The target was the cell shape determination protein CcmA from Hyphomicrobiaceae.

Target sequence: MREQAFYISADVRIGGSVITDNDVVVAGAVEGRITCRNLRIEPGAVITGDLIADEVDLAGIVRGNVFAHVLYLRSSCQVFGDIFHE

Starting nanobody (both chains numbered sequentially): QVQLVESGGGSVQAGGSLRLSCAASGSTDSLGLMGWFRQAPGKEREGVAALLKVIGSTYYADSVKGRFTVSLDNAKNTVYLQMNSLKPEDTALYYCAAADVVVLGRDPFDNIKYWGQGTQVTVSA

Here is the predicted structure of the unmutated complex.
């Protein structure tokens, strides 16, 4: 619990890339690439761009490709792109 | 809570066809995956086919590819398994299974939350 995820709240819209070695939680919008360790996309979040992470927990909308070792797809999610996992 | 009820099992000669049905009831809107597992006598339960509702993809075990087809009737919350070109090796107790979350990149059996009671399929030579 000492490491905190980078949290992008529902009222935030980011234009650009998010790059970190730590966890990211997105409740808002990102127009760009996200590269991180563990990625959670909350319901209502919208990503336009690619997701690259070790694990992705996806409950929102992604318009782009998802690259992850493990991907959790929640019933609320929508993916408009390709999913690549190992 | 989700309840799964299978039907359509029976006996058939090799080369024949059967269609299994699994009706889901309860809080079915939260389901991300519905599918089929089987267990032959003396063997471990194995995944056969699954439909990943959230992305519209299907999964098939190598041993059944090209012979079995999984499909979903959303209006009835019913998943089907069409089994063609049946072989004696397909003889097993077939279980309907469901999960809230679809997991890719590791064993999907770890996330199965709901199981049916099973329906017997017997394929004679």
């Amino acid at each position: 619990m000492r490491e905190q995820a980078f949290y992008i709240s529902a009222d935030v819209r980011i234009g650009g890339s998010v790059i970190t070695d730590n966890d990211v939680v997105v409740a808002g919008a990102v127009e760009g690439r996200i590269t991180c360790r563990n990625l959670r996309i909350e319901p209502g979040a919208v990503i336009t761009g690619d997701l690259i992470a070790d694990e992705v927990d996806l409950a929102g909308i992604v318009r782009g490709n998802v690259f992850a070792h493990v991907l959790y797809l929640r019933s609320s999610c929508q993916v408009f792109g390709d999913i690549f996992h190992e | 809570q989700v309840q799964l009820v299978e039907s359509g099992g029976g006996s058939v000669q090799a080369g024949g066809s059967l269609r299994l049905s699994c009706a889901a009831s309860g809080s079915t809107d939260s389901l991300g995956l519905m599918g089929w597992f089987r267990q032959a006598p003396g063997k471990e339960r194995e995944g056969v086919a699954a439909l990943l509702k959230v992305i519209g993809s299907t999964y098939y075990a190598d041993s059944v590819k090209g012979r079995f087809t999984v499909s979903l009737d959303n209006a009835k919350n019913t998943v089907y398994l069409q089994m063609n070109s049946l072989k004696p090796e397909d003889t097993a107790l077939y279980y309907c299974a469901a999960a809230d979350v679809v997991v890719l990149g590791r064993d999907p059996f770890d996330n199965i939350k709901y199981w049916g009671q099973g329906t017997q399929v017997t394929v004679s030579a």

All structures and effects on binding were computed from a model's assessment of the interface, not measured.

## Design 1

Replacing the nanobody's valine 54 with isoleucine and valine 103 with asparagine sharply decreased predicted affinity. Val54 in CDR2 had packed against target Leu73 and Ser75, and Val103 in CDR3 against target Tyr72. No reliable complex was modelled afterwards. Either the added bulk at 54 or the polarity at 103 could have been responsible.

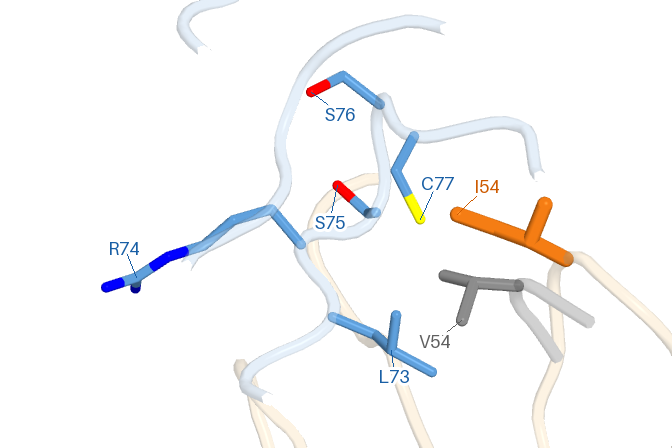
Valine 54 to isoleucine, overlaid on the earlier pose near Leu73, Arg74 and Ser75, with the old side chain gray, the new one orange and target residues blue. Throughout, dashed lines are the polar contacts of just the one model drawn; the discussion ignores those that don't recur across predictions.

## Design 2

Isoleucine 55 to methionine, combined with arginine 106 to phenylalanine, gave a large predicted loss. Ile55 in CDR2 had rested on target Leu73, while Arg106 in CDR3 had packed on target Val70 and hydrogen-bonded to Tyr72. The new pose was uncertain. Phenylalanine cannot form that side-chain hydrogen bond, although methionine may also have contributed.

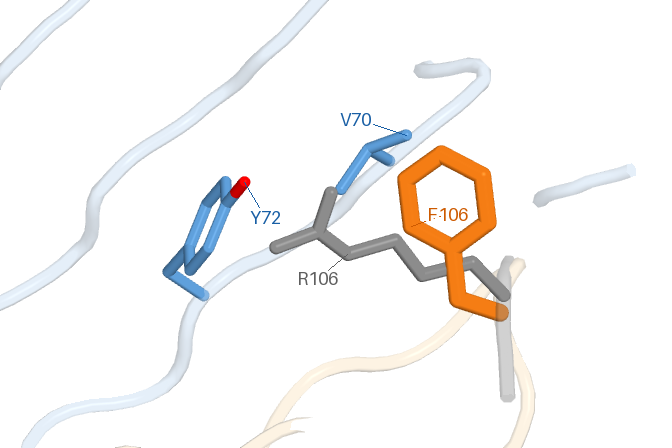
Arginine 106 to phenylalanine, with target Val70 and Tyr72.

## Design 3

Predicted affinity fell steeply with valine 101 to glutamate. This CDR3 valine had packed against target Tyr72 and Arg74, and no dependable pose remained. Despite the nearby positive charge, the site probably suited nonpolar contact better than a partly buried carboxylate.

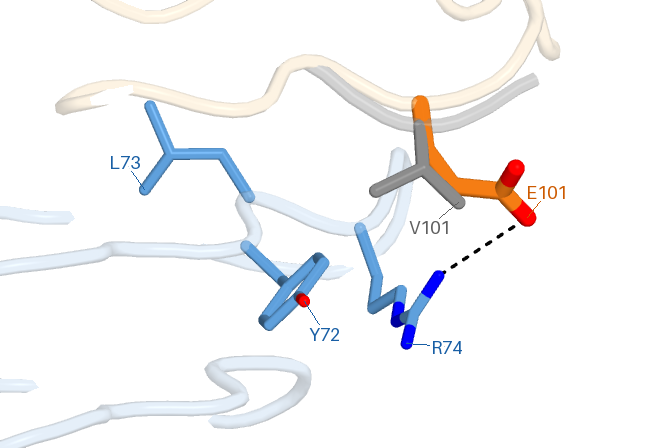
Valine 101 to glutamate, with target Tyr72, Leu73 and Arg74.

## Design 4

Aspartate 29 to tyrosine, in CDR1, decreased predicted affinity. The aspartate had only grazed target Ser75, and the variant could not be placed with confidence. So faint a contact did not explain the loss.

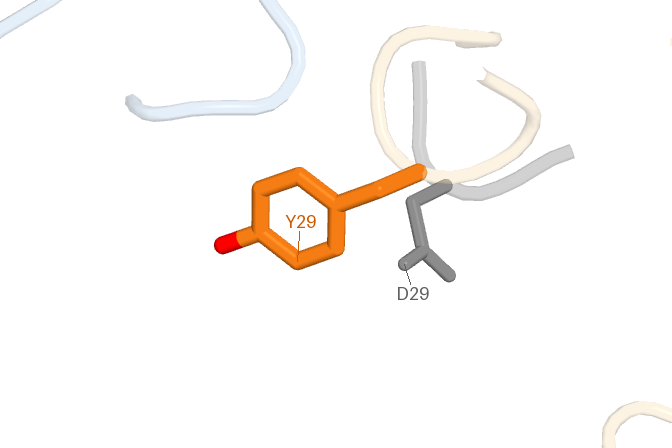
Aspartate 29 to tyrosine, with no target residue close enough to draw.

## Design 5

A large predicted loss followed valine 103 to phenylalanine. The valine's packing on target Tyr72 gave way to an uncertain pose. With both phenylalanine and the earlier, paired asparagine faring poorly, this position appeared to need a compact nonpolar side chain.

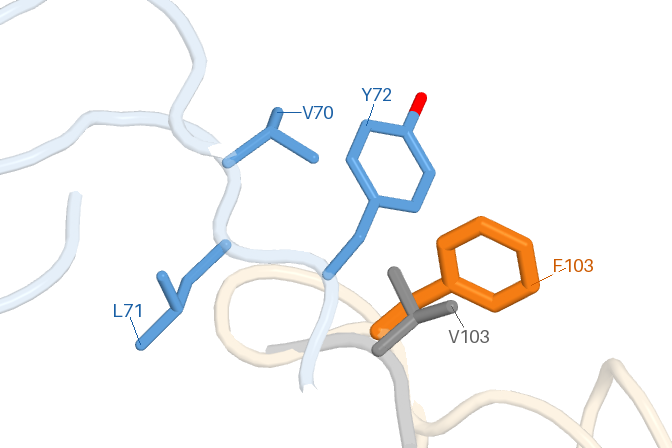
Valine 103 to phenylalanine, with target Val70, Leu71 and Tyr72.

## Design 6

Proline 108 to isoleucine increased predicted affinity and was carried into the working design. Neither residue at this CDR3 position touched the target consistently, so contacts did not account for the gain. Removing proline's backbone constraint may have let the loop settle more favorably.

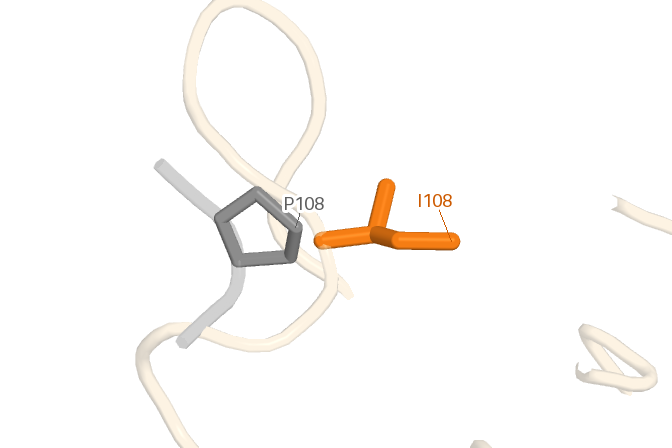
Proline 108 to isoleucine, with no target residue within drawing range.

## Design 7

Together, valine 54 to glycine and leucine 104 to isoleucine greatly decreased predicted affinity. Leu104 in CDR3 had formed a backbone hydrogen bond with target Leu71 and packed against Leu71, Leu73, Ile83 and His85. No credible pose emerged. Glycine removed the side chain that had met target Leu73 and Ser75, and isoleucine branches closer to the backbone than leucine, so either might have disturbed the fit.

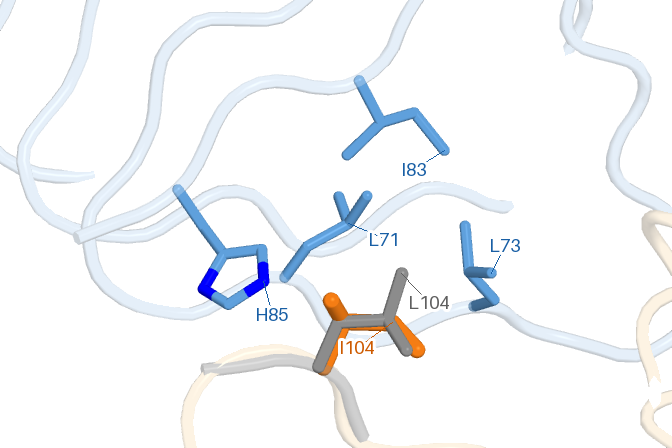
Leucine 104 to isoleucine, with target Leu71, Leu73, Ile83 and His85.

## Design 8

Aspartate 100 to valine left predicted affinity essentially unchanged and was not kept. The CDR3 aspartate had brushed target Leu73 and Ser75, whereas valine brushed only Leu73, and nanobody Ile55 gained packing on target Ile83. The charge at this peripheral position seemed to matter little.

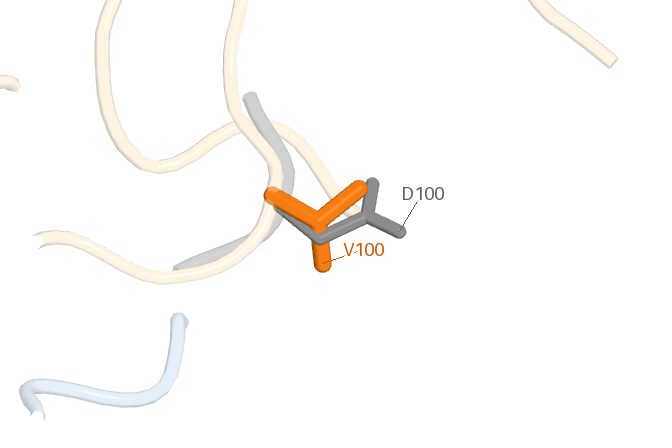
Aspartate 100 to valine, with no target residue near enough to show.

## Design 9

Leucine 104 to tyrosine produced a large predicted loss. Leucine had fitted among target Leu71, Leu73, Ile83 and His85, but tyrosine yielded no trustworthy complex. Its rigid, longer ring probably fitted this largely nonpolar patch poorly and may have strained the backbone bond to Leu71.

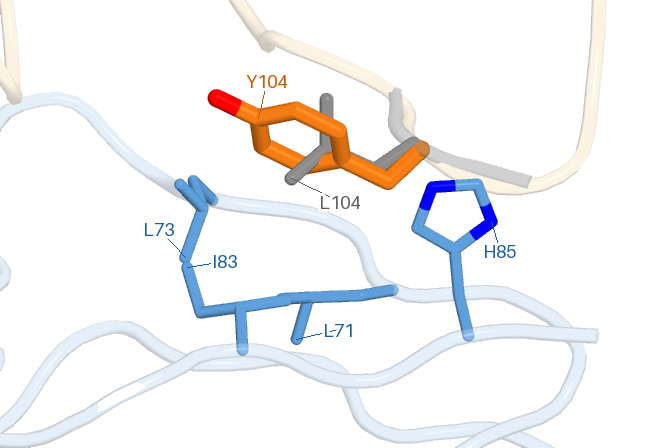
Leucine 104 to tyrosine, with target Leu71, Leu73, Ile83 and His85.

## Design 10

With leucine 31 to glutamine in CDR1, predicted affinity dropped substantially. Leucine's marginal contact with target Ser75 disappeared, as did the hydrogen bond between nanobody Arg106 and target Tyr72. That indirect change suggested that the nonpolar leucine helped hold the binding loops in position.

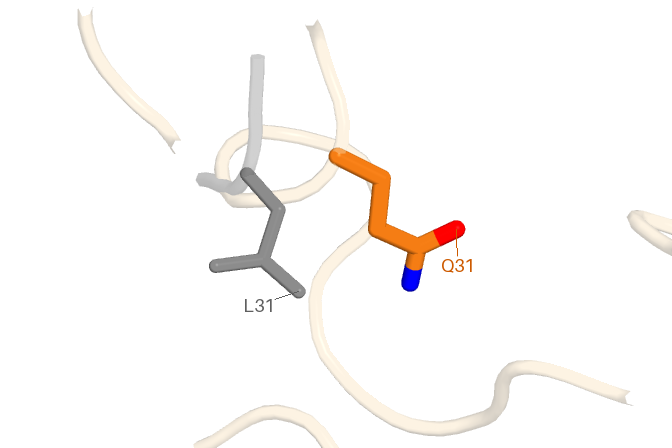
Leucine 31 to glutamine, with no target residue close enough to draw.

## Design 11

Arginine 106 to isoleucine brought a steep decrease in predicted affinity. The hydrogen bond to target Tyr72 was lost, and isoleucine made no lasting target contact. New packing of nanobody Ile55 on target Ile83 did not compensate. Like the earlier phenylalanine, isoleucine lacked arginine's long reach and polar tip, which probably mattered here.

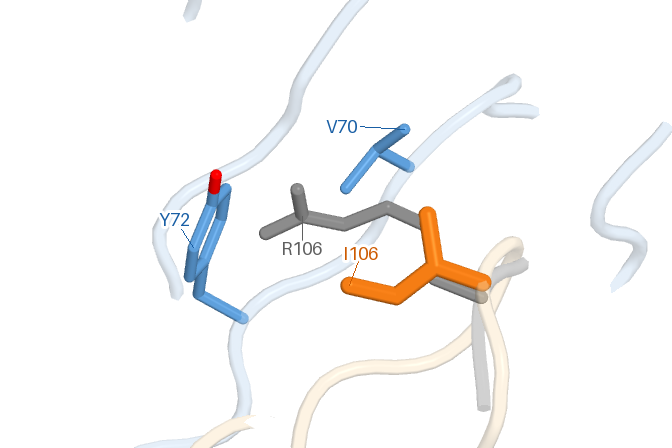
Arginine 106 to isoleucine, with target Val70 and Tyr72.

## Design 12

Serine 30 to glycine and valine 102 to aspartate gave a predicted gain, and both entered the working design. Position 30 in CDR1 still only skimmed target Ser75. In CDR3, Asp102 kept valine's backbone hydrogen bond with target Leu73 but not its packing on that residue. Nanobody Leu104 also stopped packing on Leu73, while Val54 gained contact with target Arg74. This design alone could not separate the two replacements.

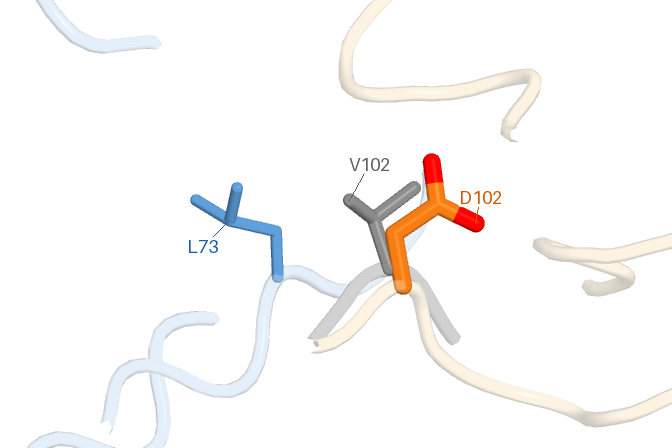
Valine 102 to aspartate, with target Leu73.

## Design 13

Reverting aspartate 102 to valine, with Gly30 retained, decreased predicted affinity. The backbone bond persisted, nanobody residues 102 and 104 again packed on target Leu73, and Val54 lost contact with target Arg74. Aspartate was therefore favored in this background despite less packing on Leu73. It may have shifted the loops usefully or complemented the charge of Arg74, although no salt bridge was seen.

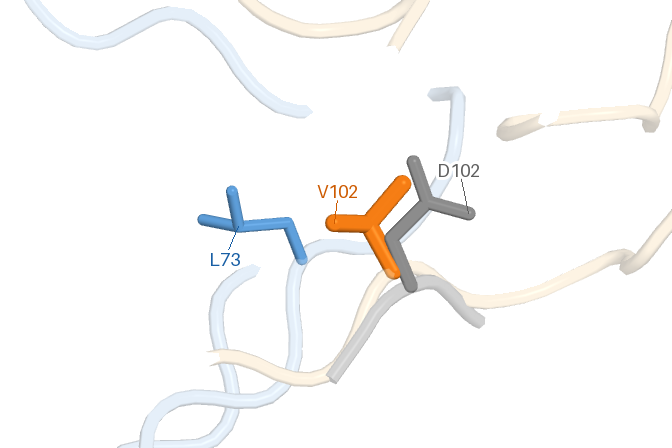
Aspartate 102 to valine, with target Leu73.

## Design 14

Predicted affinity increased with glycine 32 to alanine, which joined the working design. Glycine had made no persistent target contact, whereas alanine lightly touched target Leu73. The methyl group may have filled a small gap or steadied CDR1.

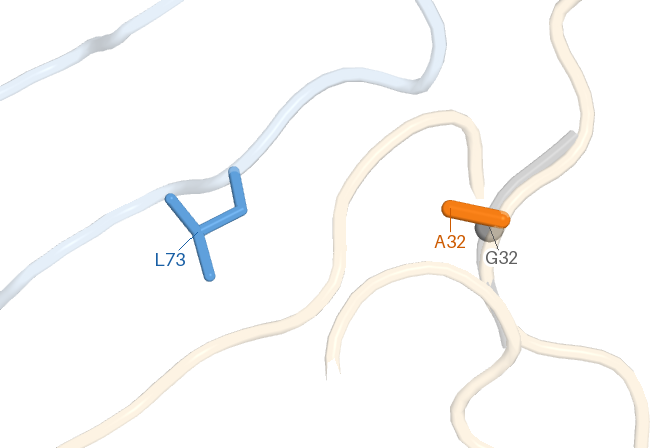
Glycine 32 to alanine, with target Leu73.

## Design 15

Leucine 104 to arginine caused a large predicted loss. In the working design, leucine had packed on target Leu71 and His85 and bonded to the Leu71 backbone. Arginine left the pose unresolved. Taken with the tyrosine and paired isoleucine results, this suggested a site selective for both leucine's shape and its nonpolar character.

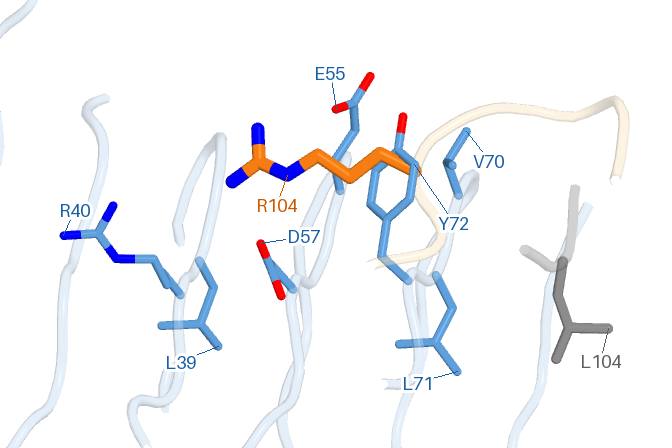
Leucine 104 to arginine, overlaid on the earlier pose, with target residues including Arg40, Glu55, Asp57, Leu71 and Tyr72.

## Design 16

Valine 101 to phenylalanine lowered predicted affinity sharply. Packing against target Tyr72 and Arg74 was replaced by an unreliable pose. Since glutamate had also fared badly, the space beside those residues probably favored a side chain that was small as well as nonpolar.

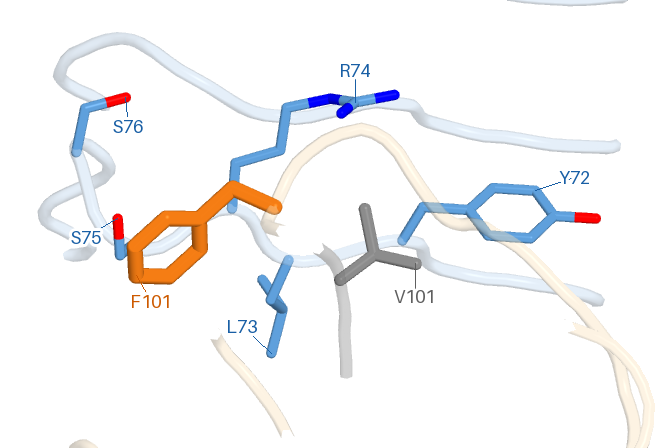
Valine 101 to phenylalanine, overlaid on the earlier pose, with target Tyr72, Leu73, Arg74 and Ser75.

## Design 17

Alanine 32 to arginine resulted in a large predicted loss. Alanine had just reached target Leu73, and with arginine no convincing complex was modelled. The position apparently had room for a methyl group but not for a long, charged side chain.

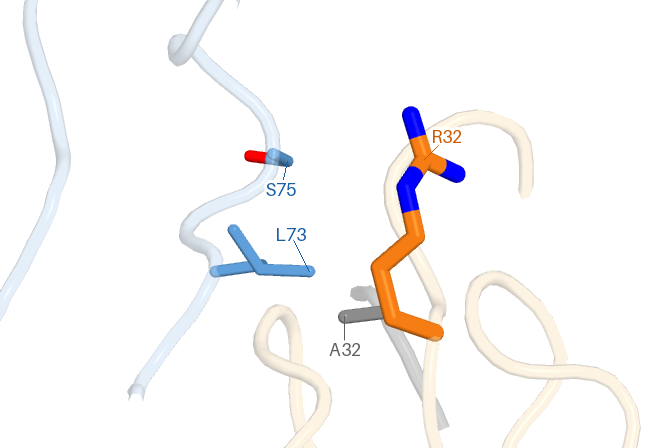
Alanine 32 to arginine, with target Leu73 and Ser75.

## Final design

Design 14 was the best overall, with a confidently modelled interface and a large predicted gain over the start. It carried serine 30 to glycine, glycine 32 to alanine, valine 102 to aspartate and proline 108 to isoleucine.

Final sequence: QVQLVESGGGSVQAGGSLRLSCAASGSTDGLALMGWFRQAPGKEREGVAALLKVIGSTYYADSVKGRFTVSLDNAKNTVYLQMNSLKPEDTALYYCAAADVDVLGRDIFDNIKYWGQGTQVTVSA

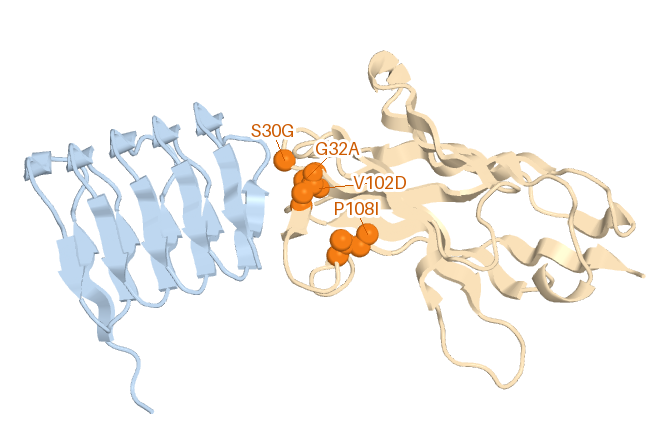
The final complex, with the target pale blue, the nanobody pale orange and the side chains that differ from the start as orange spheres.

## What the predictions favored

The predictions favored a CDR3 lying along the target strand from Val70 to Arg74, with backbone hydrogen bonds from nanobody Asp102 to target Leu73 and from Leu104 to target Leu71. Around these bonds, they favored compact valines at 101 and 103 against target Tyr72, leucine at 104 against target Leu71 and His85, and arginine at 106 to pack on target Val70 and hydrogen-bond to Tyr72. Aspartate was preferred to valine at 102.

Nanobody Val54 and Ile55 covered target Leu73, though neither was varied alone. At the edges, Asp29 formed a backbone hydrogen bond to target Ser75, and Asn111 packed on target Tyr72. Leucine at 31, alanine at 32 and isoleucine at 108 were favored despite little or no direct contact.

The predictions argued against aromatic rings at 29, 101, 103 and 104, glutamate at 101, arginine at 32 or 104, glutamine at 31, and nonpolar replacements for Arg106.